# A nanobody's interface with a MoaD/ThiS family protein

The target is a MoaD/ThiS family protein from the TACK group.

Target sequence: MVITVNVRFLGIFQRLSGKKFFPLELEDSATVRAVITKLTETFSNEFKEVLVDSQLDDPRPNALILVEGKEISALNGLETEVKESEEIVFVPMVHGG

Starting nanobody, numbered sequentially along the chain: EVQLVESGGGLVQPGGSLRLSCAASGFTSSNVVIIGWVRRAPGKGEELVAYIVVHIGVTDYADSVKGRFTISADISKNTAYLQMNSLRVEDTAVYYCAKDDPESDEWLGHWGQGTLVTVSS

The two are predicted to dock like this:
């Protein structure tokens, strides 16, 4: 079953993707990790390099990630489950973007 | 319509302090509200100085101001603040309060009118 989440990009992420809002289709029971993977497959290599720390393979050094207004470290981190129509916001860290 | 009105700018000596305020008409607490301060100095582009994710209180700062400036918000008063300490001549700029607008194509798409901060001996 396919769900659609609403990704919102800010700052450098908006500039590199060319989108402020991006509806993203995922498999049912997808996590934030799946969102990240799909986004890096969808947009340019420059977008991927800005979002994901290449040594850690982790977006969190470069981005604040919110699921329905809650920061993922207060949830299950990258394993946080996303649901139909939820908003996922990517805010660049100030010094990185 | 969101309106942002900055105040608190002025002339201050190096090492001094100022507190900027941003009063928002139509400012509302939603799932994600991001307020920031952007500055423009002569001959320089825009610099995002700080932001706060109002609902959860998470903040971040430009390296140029980290440790000297503090951003905060009071949702009940629809007001955001920038406390600027240990001011330097290079902090001279027009400071704009800005709010993220989901309906805008621009990063922090609503800006106020700006308040001038001059740091000079």
């Amino acid at each position: 079953m396919v769900i659609t989440v609403n990704v919102r990009f800010l700052g450098i992420f908006q500039r590199l993707s060319g989108k402020k809002f991006f509806p993203l289709e995922l498999e049912d029971s997808a996590t934030v990790r799946a969102v990240i993977t799909k986004l890096t497959e969808t947009f340019s290599n420059e977008f991927k390099e800005v979002l994901v720390d290449s040594q850690l393979d982790d977006p969190r050094p470069n981005a604040l990630i919110l699921v329905e207004g809650k920061e993922i470290s207060a949830l299950n981190g990258l394993e946080t489950e996303v649901k139909e129509s939820e908003e996922i916001v990517f805010v660049p860290m100030v010094h990185g973007g | 319509e969101v309106q942002l009105v900055e105040s608190g700018g002025g002339l201050v000596q190096p090492g001094g302090s100022l507190r900027l305020s941003c009063a928002a008409s139509g400012f509302t607490s939603s799932n994600v509200v991001i307020i920031g301060w952007v500055r423009r100095a002569p001959g320089k582009g825009e610099e995002l100085v700080a932001y706060i994710v109002v609902h959860i209180g998470v903040t971040d700062y430009a390296d140029s101001v980290k440790g000297r400036f503090t951003i905060s918000a009071d949702i009940s008063k629809n007001t955001a603040y920038l406390q600027m300490n240990s001011l330097r001549v290079e902090d001279t700029a027009v400071y704009y309060c800005a709010k993220d607008d989901p309906e805008s194509d621009e990063w922090l798409g609503h800006w106020g009118q700006g308040t001038l901060v001059t740091v000079s001996s």

Every structure and outcome here is a computational prediction, and none has been confirmed by experiment.

## Isoleucines in CDR1 and CDR2

Step 1. What does I34Y do, given that binder Ile34 rests against target Val91?

Result: Predicted binding is reduced, and the starting design remains the reference, the best so far. The variant has no reliable placement on the target; tyrosine may be too bulky here.

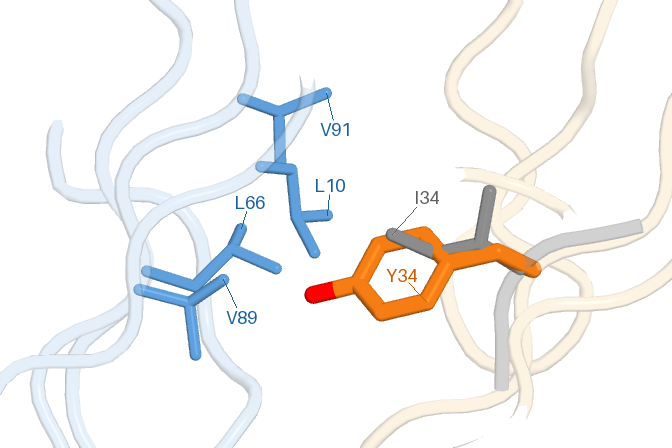
I34Y near target Leu10, Leu66 and Val91, with the old side chain gray, the new one orange and target residues blue. Here and below, any dashes link polar atoms that lie close in one sampled model; only those that persist from model to model count as bonds in the text.

Step 2. Binder Ile56 only grazes target Leu66, Gly69 and Glu71. How does I56V fare?

Result: Predicted affinity falls. The binding position becomes uncertain, and such faint contacts do not readily explain the loss.

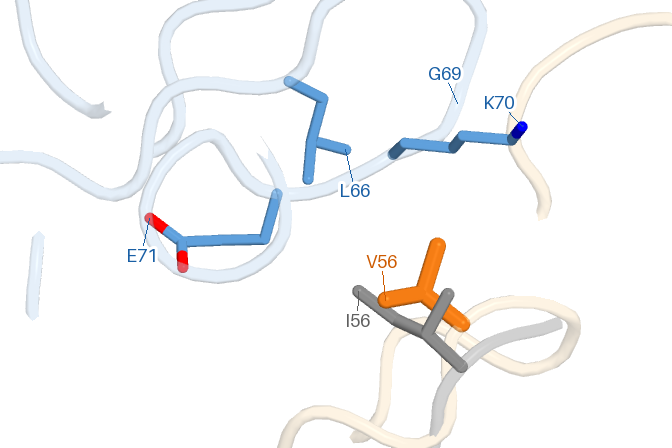
I56V beside target Leu66, Gly69 and Glu71.

## The CDR3 salt bridges

Step 3. Binder Asp100 forms salt bridges with target Arg8 and Lys20. What happens with D100F?

Result: The edit is expected to hurt. No dependable complex emerges, plausibly because phenylalanine cannot pair with those positive charges.

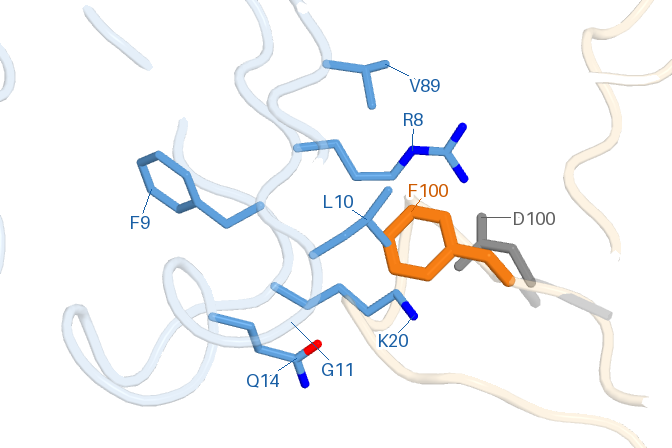
D100F laid onto the reference pose, near target Arg8, Leu10 and Lys20.

Step 4. What about D100Y, which replaces the same salt-bridging aspartate with a more polar ring?

Result: Predicted binding is reduced. Placement is again unclear, suggesting that a hydroxyl is no substitute for a negative charge.

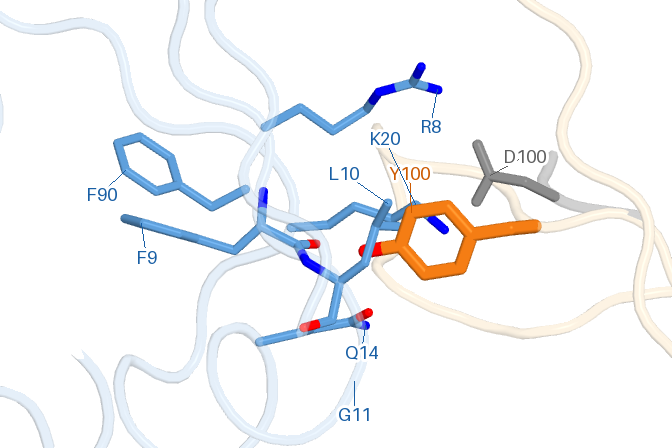
D100Y overlaid on the reference pose, near target Arg8, Leu10 and Lys20.

## Contacts along CDR2 and CDR3

Step 5. Binder Val58 sits against target Leu64. What follows from V58I?

Result: Predicted affinity rises, and this variant becomes the reference. Ile58 keeps the Leu64 contact and also reaches target Glu71, so its extra carbon probably fills unused space.

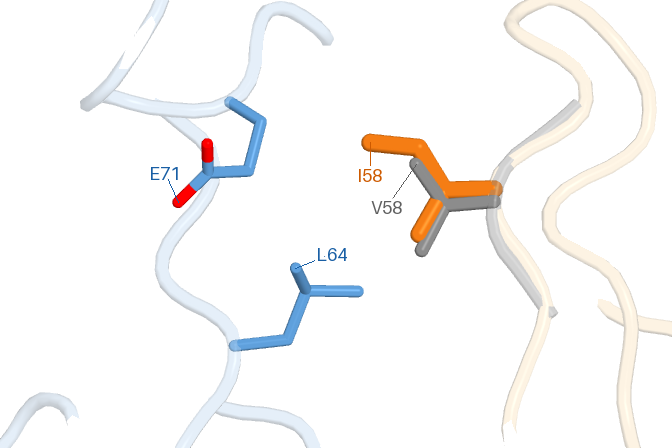
V58I with target Leu64 and Glu71.

Step 6. In this reference, binder Asp100 pairs with target Arg8, while binder Asp105 makes a backbone hydrogen bond to target Gln14. What does D100Y+D105Y do?

Result: Predicted binding is greatly reduced, with no trustworthy placement. Losing the salt bridge probably contributes, as in step 4, but D105Y is not tested alone.

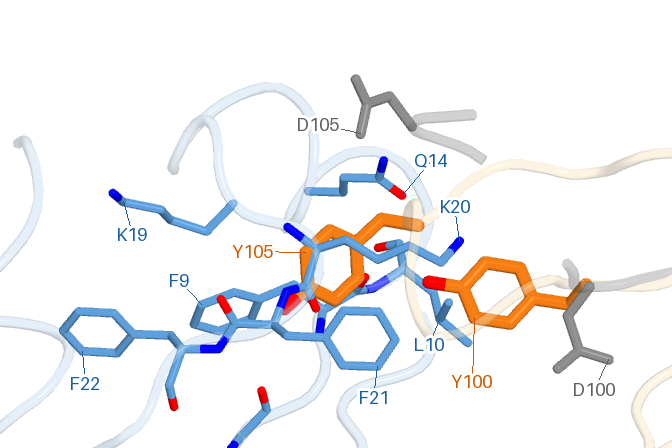
D100Y+D105Y laid onto the reference pose, near target Leu10, Gln14 and Lys20.

Step 7. With binder Ile58 in place, Ile56 still brushes target Leu66, Gly69 and Glu71. How does I56V fare now?

Result: Again the edit is expected to hurt, and the complex is poorly defined. Isoleucine may support the loop's shape in a way its contacts do not show.

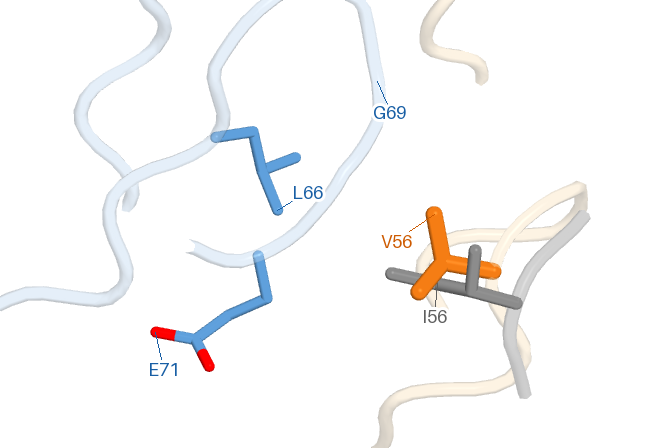
I56V near target Leu66, Gly69 and Glu71.

Step 8. Binder Asp101 hydrogen-bonds to target Lys20 through its backbone. What is the effect of D101S?

Result: Predicted binding is essentially unchanged, and the reference keeps Asp101. Serine makes the same backbone bond, which probably explains why the swap matters little.

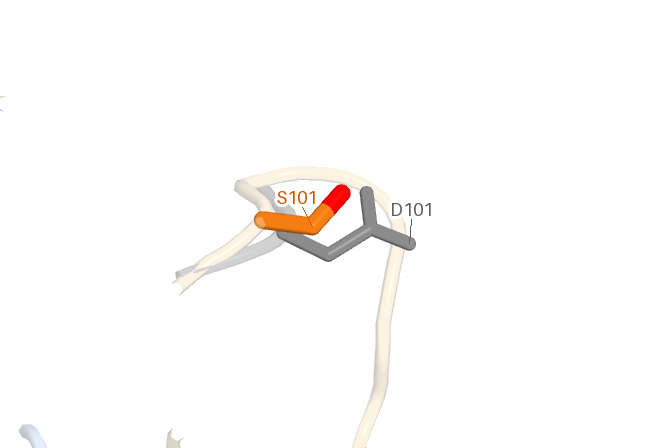
D101S, with no target residue close enough to draw.

Step 9. Binder His55 lies against target Gly69 and hydrogen-bonds to its backbone, while binder Glu106 skims target Gln14 and Lys20. What comes of H55S+E106D?

Result: Predicted affinity falls. Ser55 only grazes Gly69, and Asp106 has no consistent target contact. The lost hydrogen bond is a plausible cause, though either edit could contribute.

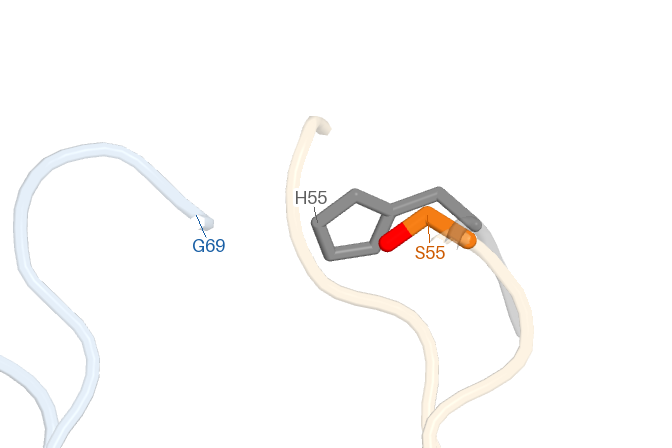
H55S beside target Gly69.

## Around target Arg8 and Lys20

Step 10. Binder Asp100 pairs with target Arg8, and binder Pro102 leans on target Phe21. What does D100E+P102N do?

Result: Predicted binding is improved, and both edits enter the reference. Glu100 forms a salt bridge with target Lys20 and lies against Leu10, while Asn102 hydrogen-bonds to Arg8. Glutamate's extra length may let it combine charge pairing with nonpolar contact, but this step alone cannot divide the credit.

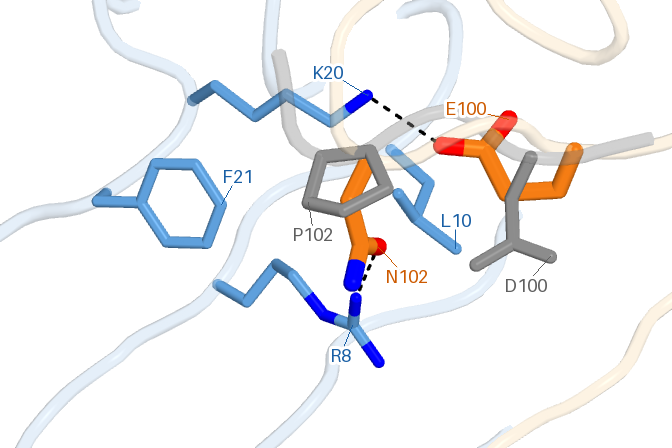
D100E+P102N with target Arg8, Leu10, Lys20 and Phe21.

Step 11. Binder Ile56 lightly touches target Leu66, Gly69 and Glu71, and binder Glu100 engages target Leu10 and Lys20. How does I56V+E100D compare?

Result: Predicted affinity falls sharply. Val56 brushes only Gly69, and Asp100 pairs with target Arg8 in place of Leu10 and Lys20. Both shortened side chains may share the cost.

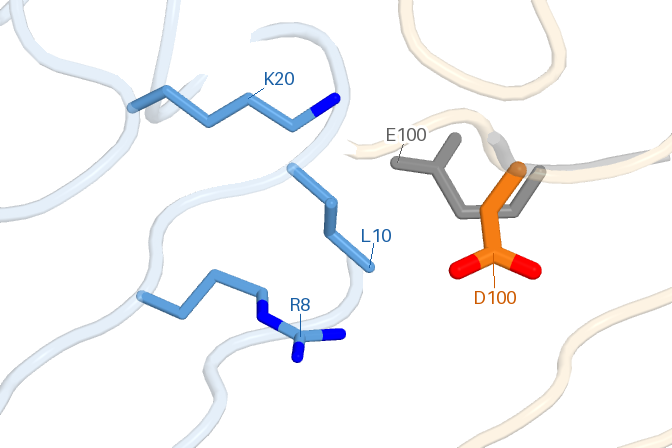
E100D with target Arg8, Leu10 and Lys20.

Step 12. Binder Asn102 hydrogen-bonds to target Arg8. What happens when N102P restores proline?

Result: Predicted binding is about the same, so Asn102 stays. Proline makes only glancing contact with target Arg8, Lys20 and Phe21. Because this variant retains Glu100, the gain in step 10 appears to come mainly from D100E.

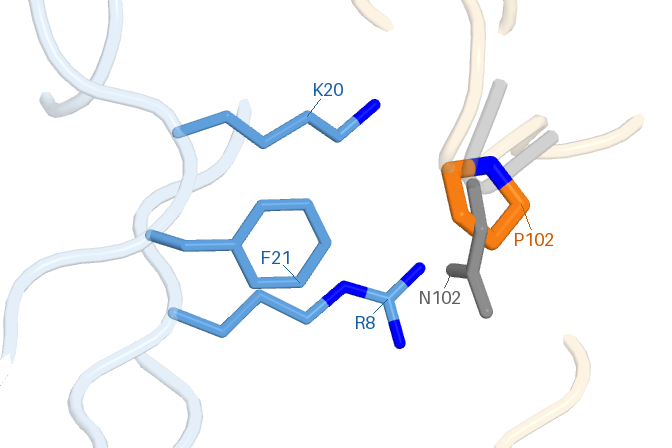
N102P near target Arg8, Lys20 and Phe21.

Step 13. Binder Ile34 contacts target Val91, while binder Glu100 meets target Leu10 and Lys20. What about I34V+E100D?

Result: Together, the edits are expected to hurt. Val34 contacts Leu10 instead of Val91. Asp100 touches Leu10 and bridges to target Arg8 and Lys20, and binder Val32 gains a backbone hydrogen bond to Arg8. These contacts do not clearly explain the decline, although losing Val91 may matter.

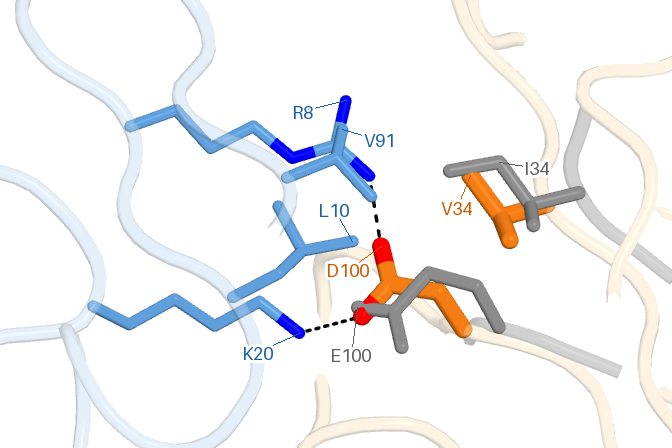
I34V+E100D with target Arg8, Leu10, Lys20 and Val91.

## Around target Val91 and Leu64

Step 14. What does I34Q do where binder Ile34 meets target Val91?

Result: Predicted binding is strongly reduced. The nanobody cannot be placed reliably, and a polar amide probably suits this nonpolar surface poorly.

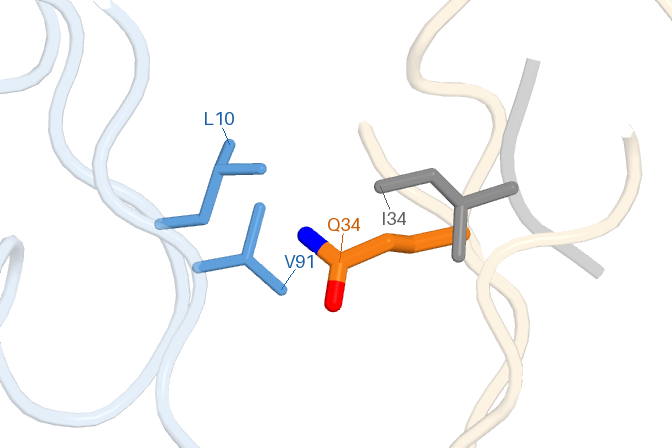
I34Q near target Leu10 and Val91.

Step 15. Binder Ile58 lies against target Leu64 and Glu71. How does I58F fare?

Result: The edit is expected to help, and Phe58 joins the reference. It keeps Leu64 and trades Glu71 for target Met93, whose flexible, nonpolar side chain is likely a good partner for an aromatic ring.

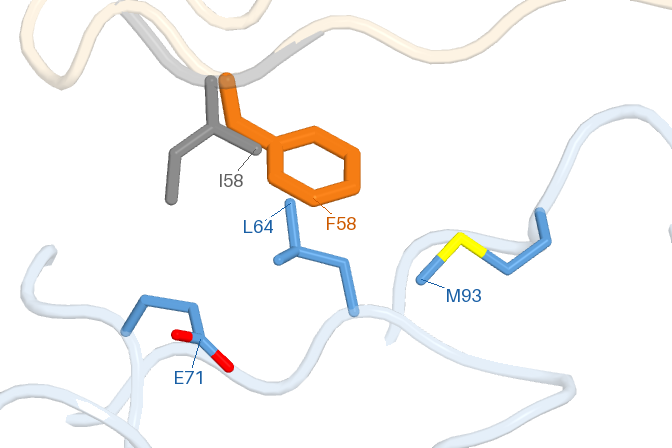
I58F with target Leu64, Glu71 and Met93.

Step 16. Binder Ile34 still rests on target Val91. What is the effect of I34N?

Result: Predicted affinity falls steeply, and no well-defined complex emerges. Asparagine is not bulky, so its polarity or shape is the likelier problem.

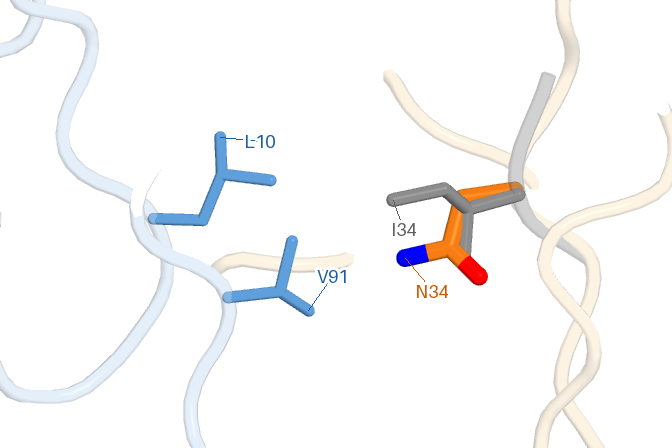
I34N laid onto the reference pose, near target Leu10 and Val91.

## The whole interface

The best design is the reference from step 15, carrying V58F+D100E+P102N relative to the start. Its predicted binding is greatly improved, with moderate confidence in the modelled interface.

Final sequence: EVQLVESGGGLVQPGGSLRLSCAASGFTSSNVVIIGWVRRAPGKGEELVAYIVVHIGFTDYADSVKGRFTISADISKNTAYLQMNSLRVEDTAVYYCAKEDNESDEWLGHWGQGTLVTVSS

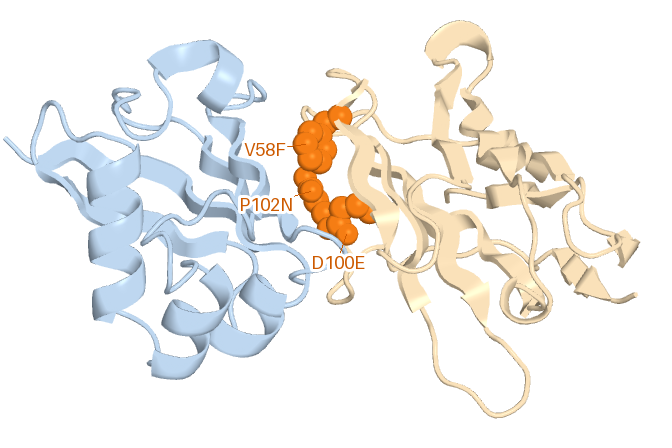
The final complex, with the target pale blue, the binder pale orange and side chains that differ from the start as orange spheres.

The predictions favor nonpolar side chains sized to each site: binder Ile34 against target Val91, and the larger Phe58 against target Leu64 and Met93. At binder position 100 they favor an acid, preferably glutamate, reaching target Lys20 and Leu10. They also favor keeping binder Ile56 and, less certainly, His55 beside target Gly69. Binder positions 101 and 102 tolerate the alternatives tried.

Binder Tyr51, Asp60 and Trp107 also carry the modelled interface, together covering target Leu10, Gly11 and Val91 through Val94, although no edit tests them.

For predicted affinity, avoid tyrosine or polar amides at binder position 34, aromatic rings at 100, and shortening Ile56 to valine.